# Fitting an antibody to a DUF4325 domain-containing protein

A surface that mixes hydrocarbon, exposed backbone and charges of both signs asks a binder to bury the first without stranding the others. The site on this target, a DUF4325 domain-containing protein from Lachnospiraceae, posed that problem: a loop rich in valine and proline ran into a helix carrying both acidic and basic side chains. The binder was an antibody Fv.

Target sequence: MVNIEIRIDVPDNVSIVAGPGPGRDAYKRNKHVIDIDCMNIISFPAHVNRIIGSFFTGFFEELRKNMTPGEIKEHFAFEESMQCYESAMQAFNKYIADNE

Starting design: VH: EVQLVESGGGLVQPGGSLRLSCAASEFTIDEYYMSWVRQAPGKGLEWVSVISTNGGTFYADSVKGRFTISRDNSKNTLYLQMNSLRAEDTGVYYCARDHWNLLDYWGQGTLVTVSS VL: DIQMTQSPSSLSASVGDRVTITCQASQDEDFLVNWYQQKPGKAPKLLIFDGDTLHTGVPSRFSASGSGTDFTFTISSLQPEDIATYYCHQVLDDTGTFGQGTRLEIK

In silico complex, binder last:
């Protein structure tokens, strides 16, 4: 499986990423690169400290029309070297569990 | 300096209509979420509606089907079309810039009064 | 639907007092709250965002914390200019619900 890099653009003064609105905007900006036949590796900038699961509610909203939470889990992962990796994994795992 | 200036408020009969405007300066309104928030006399803040950067719209249940949020990017102006107005819609209506869940700039508000 | 319940609805305190306002969410949805100040006759102003971060120019006597369903806002030493109504604001969904507000006055 080919890895696709998805870099989320976050304003410099935002250290906590939350909300379905920002999530949908991030998806819209990246949807042309996302490939559901590949592993999509999401990263956030170094100034981001925390990810809240509501961001993923928005980010995956469109994809959830045709993908199960399990299928999303199979095709999306996170850049392990990013500062907020543990927060992103915790928020993503909670998002998946809440939607199964 | 970011500025938001509301206009279009006034006195209207129940069942009537008004269109509120919010002129923005020093930023481009389609780069931010834009919200309407209202405040009945002597009461707290009530979120009314938001338009996202991609043009998606959301409404409080109390106004769904009666109010329509929109924008004209060429005029850098946000609108709220209010139809089938009720006495409980009376209040000061603020527009606010929504920067990633922060309502960081607010207009001065425009008063809407719905009474017989 | 996430409801935000503030308490108390009003509060009188003396200059120098520690003031605490609480906001309770109807559900634990892994979210944060922002805090707004509205002085009489004025539009609201952002004080605290992302749960505990002071907005630019906000004095250090203001602070906030909380998790789960319980969030607190504190003024460590009340000043006369702090007379206002304070609102919590949840940012979990597109609609964003405000608390009912807490009106703060000086004795």
């Amino acid at each position: 499986m080919v890895n696709i890099e998805i870099r989320i653009d976050v304003p410099d003064n935002v250290s906590i990423v939350a909300g379905p609105g920002p999530g949908r905007d991030a998806y819209k900006r990246n949807k042309h690169v996302i490939d559901i036949d590949c592993m999509n590796i999401i990263s956030f900038p170094a100034h981001v400290n925390r990810i809240i699961g509501s961001f993923f509610t928005g980010f995956f909203e469109e994809l959830r029309k045709n993908m199960t939470p399990g299928e999303i889990k199979e095709h999306f992962a996170f850049e392990e070297s990013m500062q907020c990796y543990e927060s992103a994994m915790q928020a993503f795992n909670k998002y998946i569990a809440d939607n199964e | 300096e970011v500025q938001l200036v509301e206009s279009g408020g006034g006195l209207v009969q129940p069942g009537g209509s008004l269109r509120l405007s919010c002129a923005a300066s020093e930023f481009t309104i389609d780069e931010y979420y834009m919200s309407w928030v209202r405040q009945a006399p002597g009461k707290g803040l009530e979120w009314v509606s938001v338009i996202s950067t991609n043009g998606g719209t959301f409404y409080a249940d109390s106004v769904k089907g009666r109010f329509t949020i929109s924008r004209d990017n060429s005029k850098n102006t946000l609108y709220l079309q209010m139809n089938s107005l009720r006495a409980e819609d009376t209040g000061v209506y603020y527009c606010a810039r929504d920067h990633w869940n922060l309502l960081d700039y607010w207009g001065q508000g425009t008063l809407v009064t719905v009474s017989s | 639907d996430i409801q935000m319940t503030q308490s108390p609805s009003s509060l009188s305190a003396s200059v120098g007092d520690r003031v605490t306002i609480t906001c309770q969410a109807s559900q634990d949805e892994d979210f944060l709250v922002n805090w707004y100040q509205q002085k009489p006759g004025k539009a609201p102003k952002l004080l605290i965002f992302d749960g505990d971060t002071l907005h630019t120019g906000v004095p250090s006597r203001f602070s906030a914390s909380g998790s789960g369903t319980d969030f607190t806002f504190t003024i460590s030493s009340l000043q006369p200019e702090d007379i206002a109504t304070y609102y919590c604001h949840q940012v979990l969904d597109d609609t964003g619900t405000f608390g009912q507000g807490t009106r703060l006055e000086i004795k």

None of these antibodies was made or assayed, and all structures and binding effects were predictions. HC and LC mark the antibody's heavy and light chains, each numbered sequentially rather than by an antibody convention. A script chose the mutations, and each variant was compared with the working design, the best one up to that point.

## HC N54R

HC N54, in CDR-H2, rested against target K28. With arginine in its place, predicted binding weakened relative to the starting design. The variant yielded no reliable pose, so its contacts could not be read. A positive charge may have been unwelcome beside a target helix already bearing R24, K28 and R29.

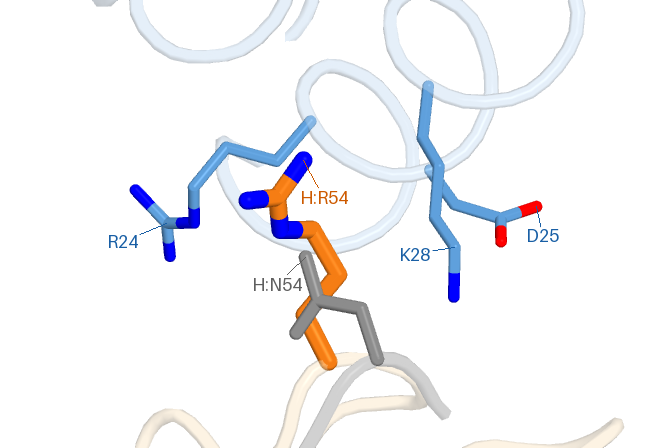
HC N54R near target R24, D25 and K28, with the old side chain in gray, the new one in orange and target residues in blue. Each close-up shows one of several predicted models, with close polar atoms joined by dashes; only those that persist from model to model count as bonds in the text.

## HC N54E

The same asparagine beside target K28 was next changed to glutamate. The computed verdict was a gain, and the mutation entered the working design. HC E54 still lay against K28, although it also came near the like charge of target D25. Attraction to the helix's basic residues plausibly outweighed that repulsion, which would also fit the result with arginine.

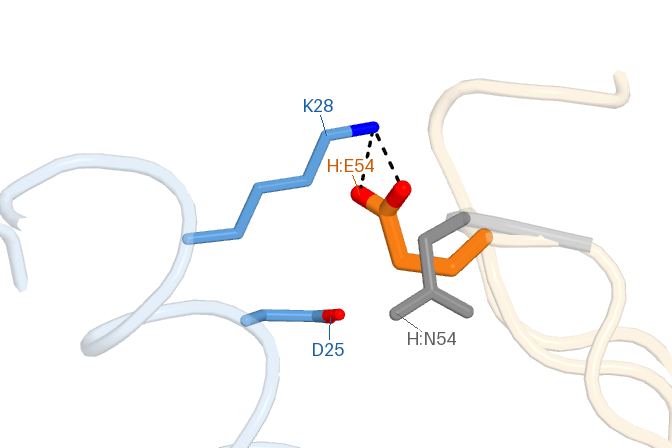
HC N54E with target D25 and K28.

## HC N101D

HC N101, in CDR-H3, formed a hydrogen bond to the backbone of target A18. Modelling indicated that aspartate here weakened the interface, and asparagine was retained. No trustworthy pose emerged. The two side chains are similar in shape, but only asparagine can donate a hydrogen bond, so the mutation may have left a charge facing the backbone without a partner.

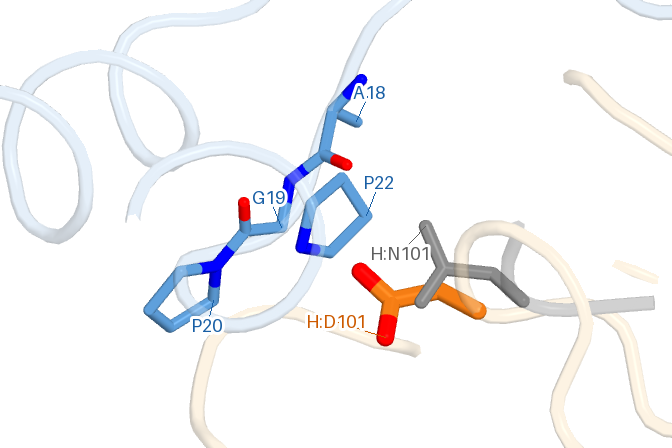
HC N101D beside target A18, G19, P20 and P22.

## HC H99D

HC H99, also in CDR-H3, leaned on target P11. The antibody with aspartate there was predicted to bind comparably to the working design, which stayed as it was. HC D99 gave up the proline contact and hydrogen-bonded to target N13, apparently an even exchange of packing for a polar interaction.

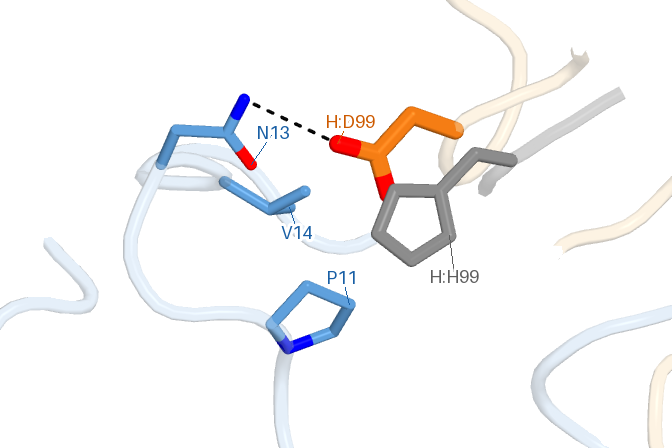
HC H99D with target P11, N13 and V14.

## LC L92Y

LC L92, in CDR-L3, engaged target S54 through a backbone hydrogen bond. The tyrosine variant showed far better predicted binding and became the working design.

LC Y92 kept that bond and laid its side chain against target I52 and S54. Across the interface, HC Y33 and HC S52 gained hydrogen bonds to target D25, HC H99 gained packing against target N13, and the close approach between the charges of HC E54 and D25 disappeared. The broad ring probably covered surface that leucine had not, and may have seated the heavy chain better as well.

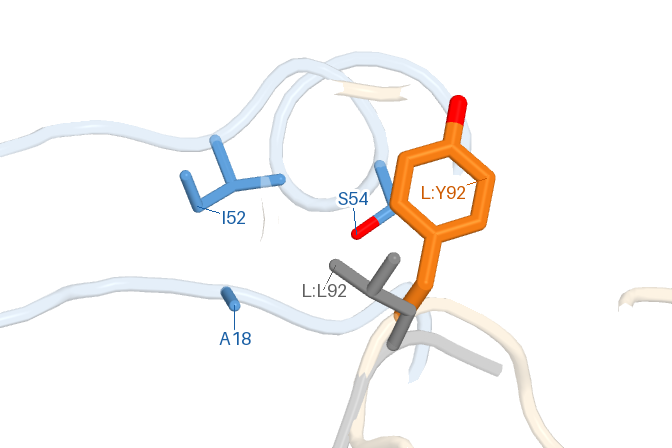
LC L92Y with target A18, I52 and S54.

## HC H99Y

HC H99 now touched target P11 and N13 and hydrogen-bonded to the latter. The tyrosine variant showed greatly reduced binding in the prediction and was discarded. HC Y99 kept only the P11 contact. HC Y33 also lost target P22, while HC S52 and HC E54 lost their contacts with target D25. The larger, rigid ring may have fitted poorly against the target loop.

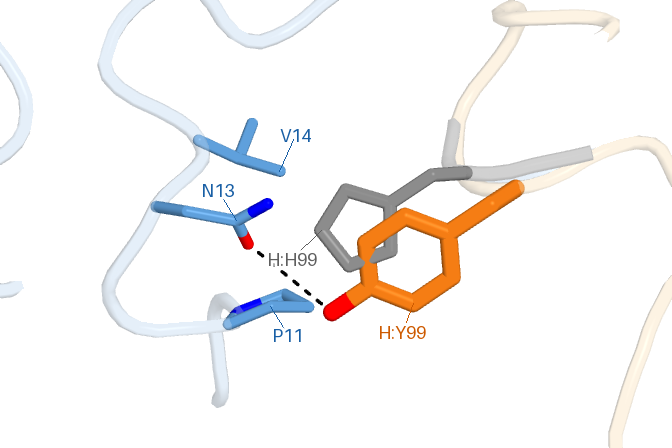
HC H99Y beside target P11, N13 and V14.

## HC G56L

HC G56, in CDR-H2, had no consistent contact with the target. Leucine there sharply weakened predicted binding relative to the working design. It reached target R24, but HC Y33 and HC S52 lost their hydrogen bonds to target D25, and Y33 left target P22. Accommodating a side chain seemed to cost more than the added contact repaid.

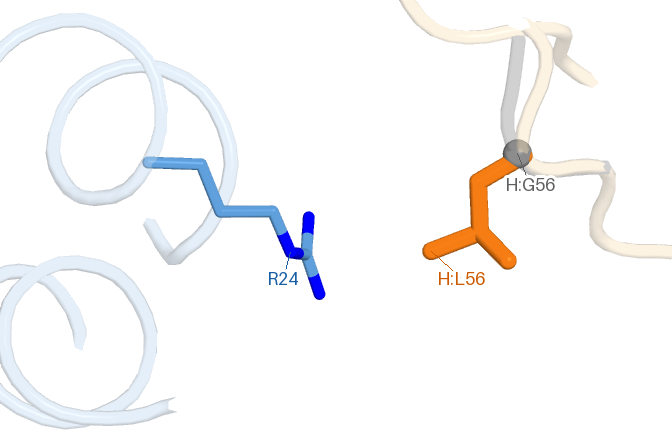
HC G56L near target R24, with the old binder laid onto the new pose.

## HC G56S

The same glycine, with no regular partner of its own, was changed to the small, polar serine. The computed verdict was a large loss. HC S56 hydrogen-bonded to target K28, while LC D30 lost its backbone hydrogen bond to target R50. That exchange hardly explained so large an effect. Glycine can adopt backbone angles that strain other residues, and the CDR-H2 turn may have depended on this freedom.

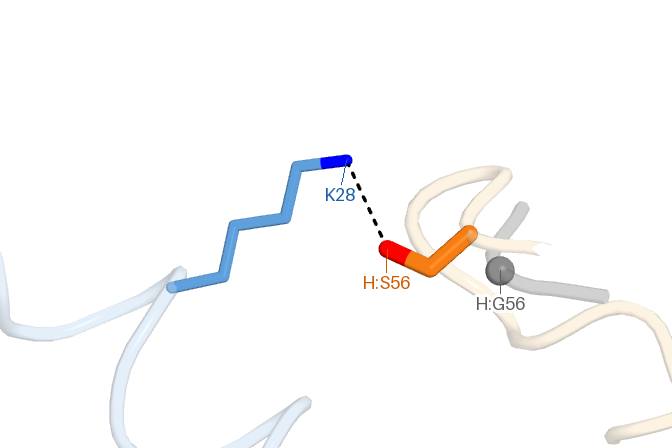
HC G56S with target K28.

## HC Y33K

HC Y33, in CDR-H1, covered target G21 and P22 and hydrogen-bonded both to the G21 backbone and to target D25. Modelling indicated that lysine severely weakened the interface, so tyrosine stayed. The variant could not be placed with confidence. A flexible, charged chain presumably could not replace a flat ring that combined packing with a well-positioned hydroxyl.

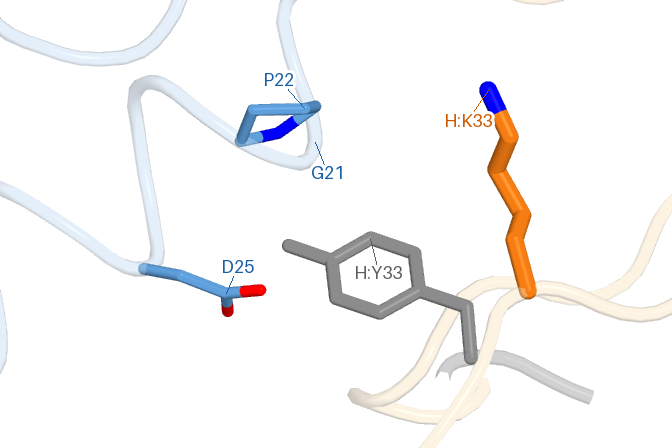
HC Y33K with target G21, P22 and D25.

## HC H99R

HC H99, touching target P11 and bonded to target N13, was replaced by arginine. This antibody was expected to bind about as well as the working design and was not adopted. HC R99 kept both the packing and the hydrogen bond at N13 but left P11, and HC E54 lost a backbone hydrogen bond to target K28. Since aspartate had also been tolerated, charge seemed to matter little here.

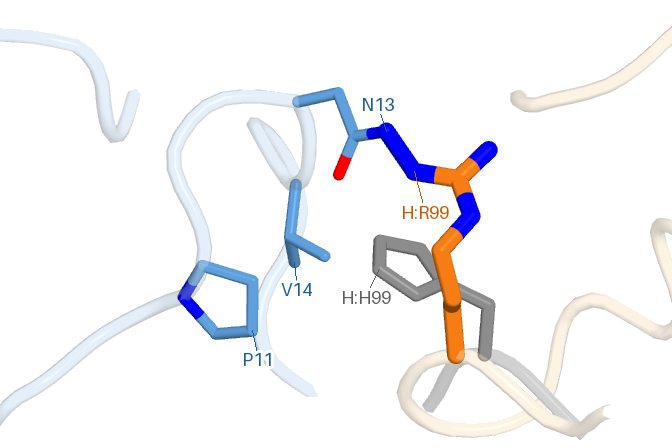
HC H99R beside target P11, N13 and V14.

## LC L32M

LC L32, in CDR-L1, only grazed target I16 and R50. The methionine variant showed essentially unchanged predicted binding, and leucine remained. Methionine brushed the same two residues just as lightly, suggesting that one nonpolar side chain of this size served as well as the other.

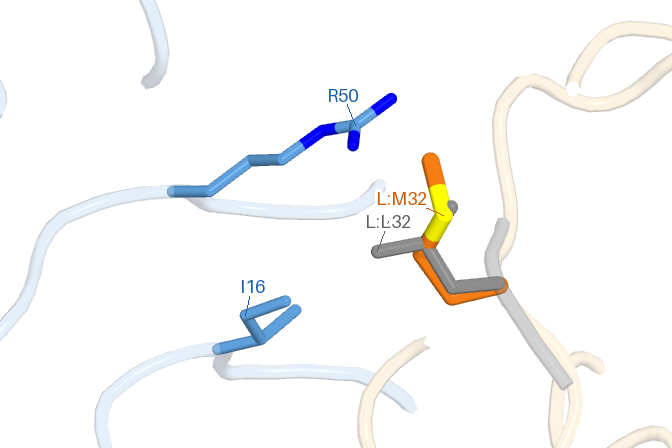
LC L32M with target I16 and R50.

## LC F31Y

The neighbouring LC F31 made glancing contact with target I52. The tyrosine variant showed reduced binding in the prediction and was set aside. LC Y31 had no persistent target contact, although HC H99 gained one with target V14. The added hydroxyl may have disfavored the ring's position near the nonpolar isoleucine, but such small contact changes left the cause uncertain.

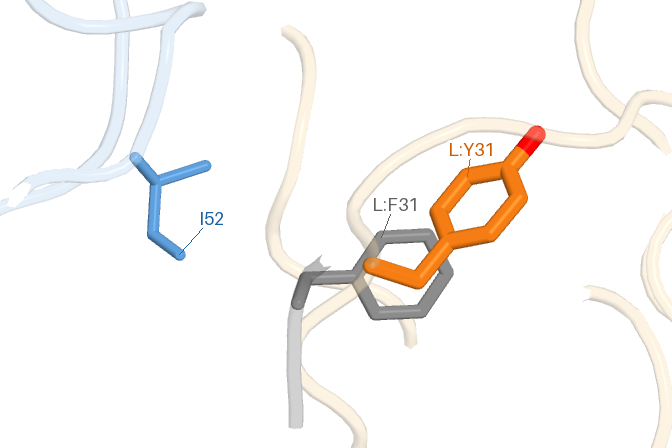
LC F31Y near target I52.

## HC G56Y

HC G56, still without a stable target contact, was changed to tyrosine. Predicted binding fell far below that of the working design. The ring met target R24 and K28, and HC F58 also reached R24. However, HC Y33 and HC S52 lost their hydrogen bonds to target D25, and the charge of HC E54 again drew close to that aspartate. Aliphatic, polar and aromatic replacements had all added contacts yet fared much worse, suggesting a need for glycine's small size or backbone freedom.

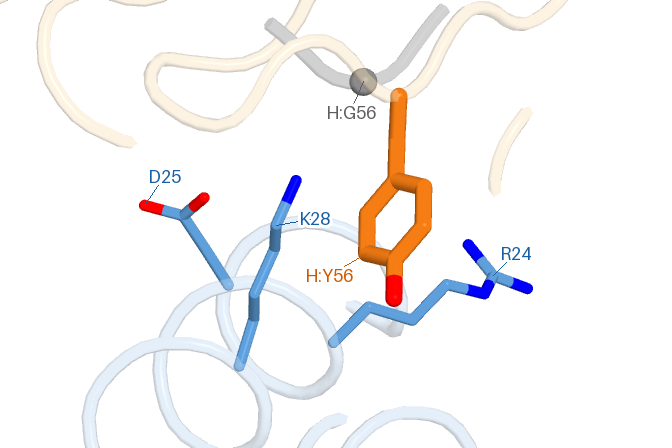
HC G56Y with target R24, D25 and K28.

## LC G96K

LC G96, in CDR-L3, made no lasting contact with the target and was changed to lysine. The computed verdict was a gain, and the mutation was carried forward. LC K96 did not engage the target consistently either. Elsewhere, LC L32 settled against target R50, and HC E54 lost its backbone hydrogen bond to target K28. An indirect effect on loop arrangement was possible, but the contacts did not explain the improvement.

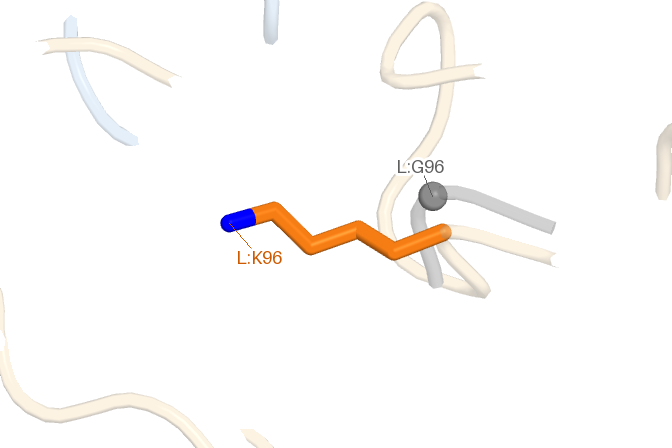
LC G96K, with no target residue close enough to be drawn.

## HC L102M

HC L102, in CDR-H3, had no regular partner on the target. Modelling indicated that methionine weakened the interface, and leucine was kept. HC M102 just reached target V14. HC E54 gained contact with target K28, LC D50 hydrogen-bonded to target S15, and LC L32 moved from target R50 to I16. These scattered changes suggested a shift in the antibody's seating, without identifying a clear cause for the loss.

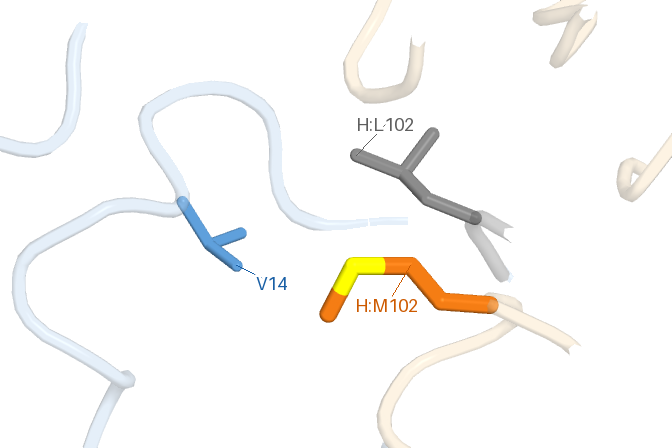
HC L102M near target V14.

## HC H99Y revisited

In the current working design, HC H99 touched target P11, N13 and V14 and hydrogen-bonded to N13. With tyrosine there, the antibody was predicted to be a much weaker binder, so histidine stayed. HC Y99 lost V14 but this time preserved the other contacts, including the hydrogen bond. Loss of that bond therefore could not account for both tyrosine results. An awkward fit of the bulky ring remained plausible, given that short aspartate and flexible arginine had been accepted.

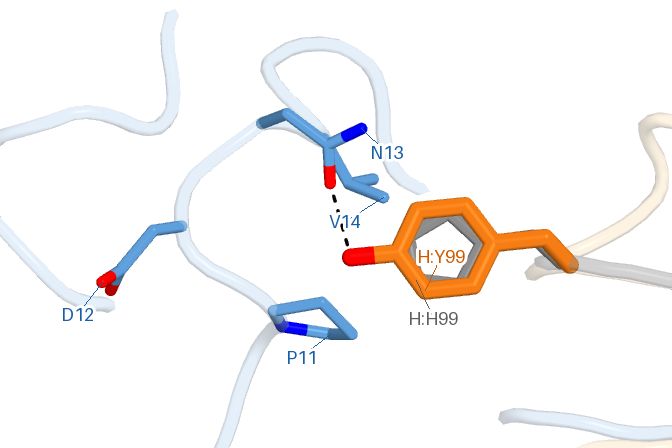
HC H99Y with target P11, D12, N13 and V14.

## HC Y33K revisited

HC Y33 still lay over target G21 and P22, with hydrogen bonds to the G21 backbone and target D25. The lysine variant showed far poorer predicted binding and was rejected. HC K33 merely skimmed all three residues. Although HC N101 gained contact with P22, HC S52 and HC E54 lost their hold on D25, and LC L32 left target R50. An opposite charge near D25 was apparently no substitute for the ring and its directed hydrogen bonds.

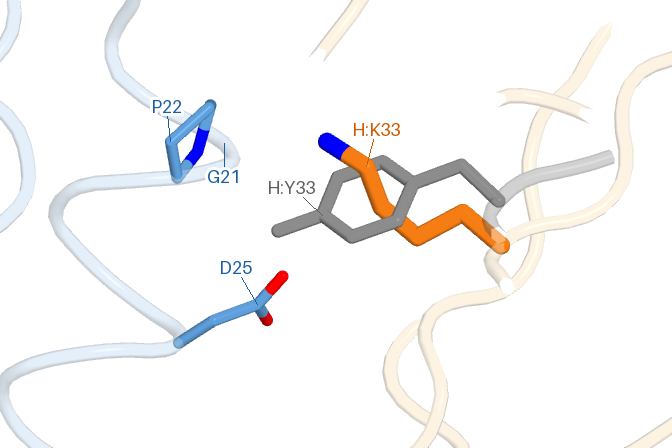
HC Y33K beside target G21, P22 and D25.

## The resulting design

The best design carried HC N54E + LC L92Y + LC G96K. It was predicted to bind far better than the starting antibody, and its interface was modelled with confidence.

Final design: VH: EVQLVESGGGLVQPGGSLRLSCAASEFTIDEYYMSWVRQAPGKGLEWVSVISTEGGTFYADSVKGRFTISRDNSKNTLYLQMNSLRAEDTGVYYCARDHWNLLDYWGQGTLVTVSS VL: DIQMTQSPSSLSASVGDRVTITCQASQDEDFLVNWYQQKPGKAPKLLIFDGDTLHTGVPSRFSASGSGTDFTFTISSLQPEDIATYYCHQVYDDTKTFGQGTRLEIK

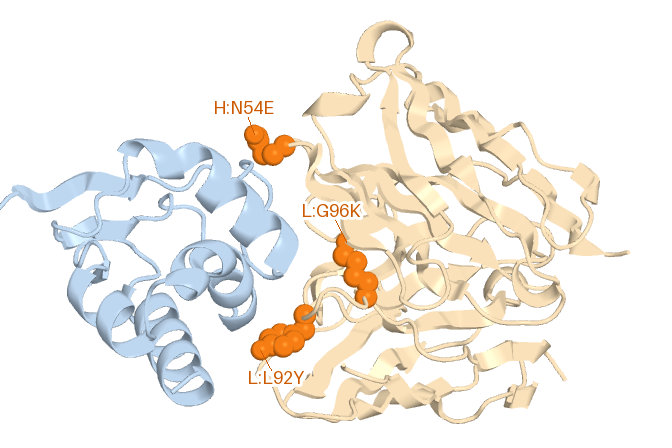
The whole final complex, with the target in pale blue, the binder in pale orange and side chains that differ from the start as orange spheres.

## What the target asked of a binder

At the target helix, the predictions favored neutral hydrogen-bond donors around D25: tyrosine at HC 33, which also covered target G21 and P22, supported by HC S52 and HC T53. They preferred glutamate at HC 54, which in the final design formed a salt bridge with target R29. Along the target loop, they favored asparagine at HC 101 for the A18 backbone and accepted histidine, aspartate or arginine at HC 99. The largest predicted gain came from an aromatic side chain, tyrosine at LC 92, against target I52 and S54. Lysine at LC 96 helped for reasons that remained unclear.

Other modelled contacts were never probed by mutation. HC W100 covered the nonpolar patch of target V10, P11, V14, V17 and P22, while LC E29, LC D30 and LC D94 paired with target K94, R50 and R24, respectively.

The predictions weighed most heavily against replacing HC G56, or placing lysine at HC 33 or tyrosine at HC 99. They also disfavored arginine at HC 54, aspartate at HC 101, methionine at HC 102 and tyrosine at LC 31. Added contact alone was not enough, and every variant seen to lose hydrogen bonds to target D25 was predicted to bind far more weakly.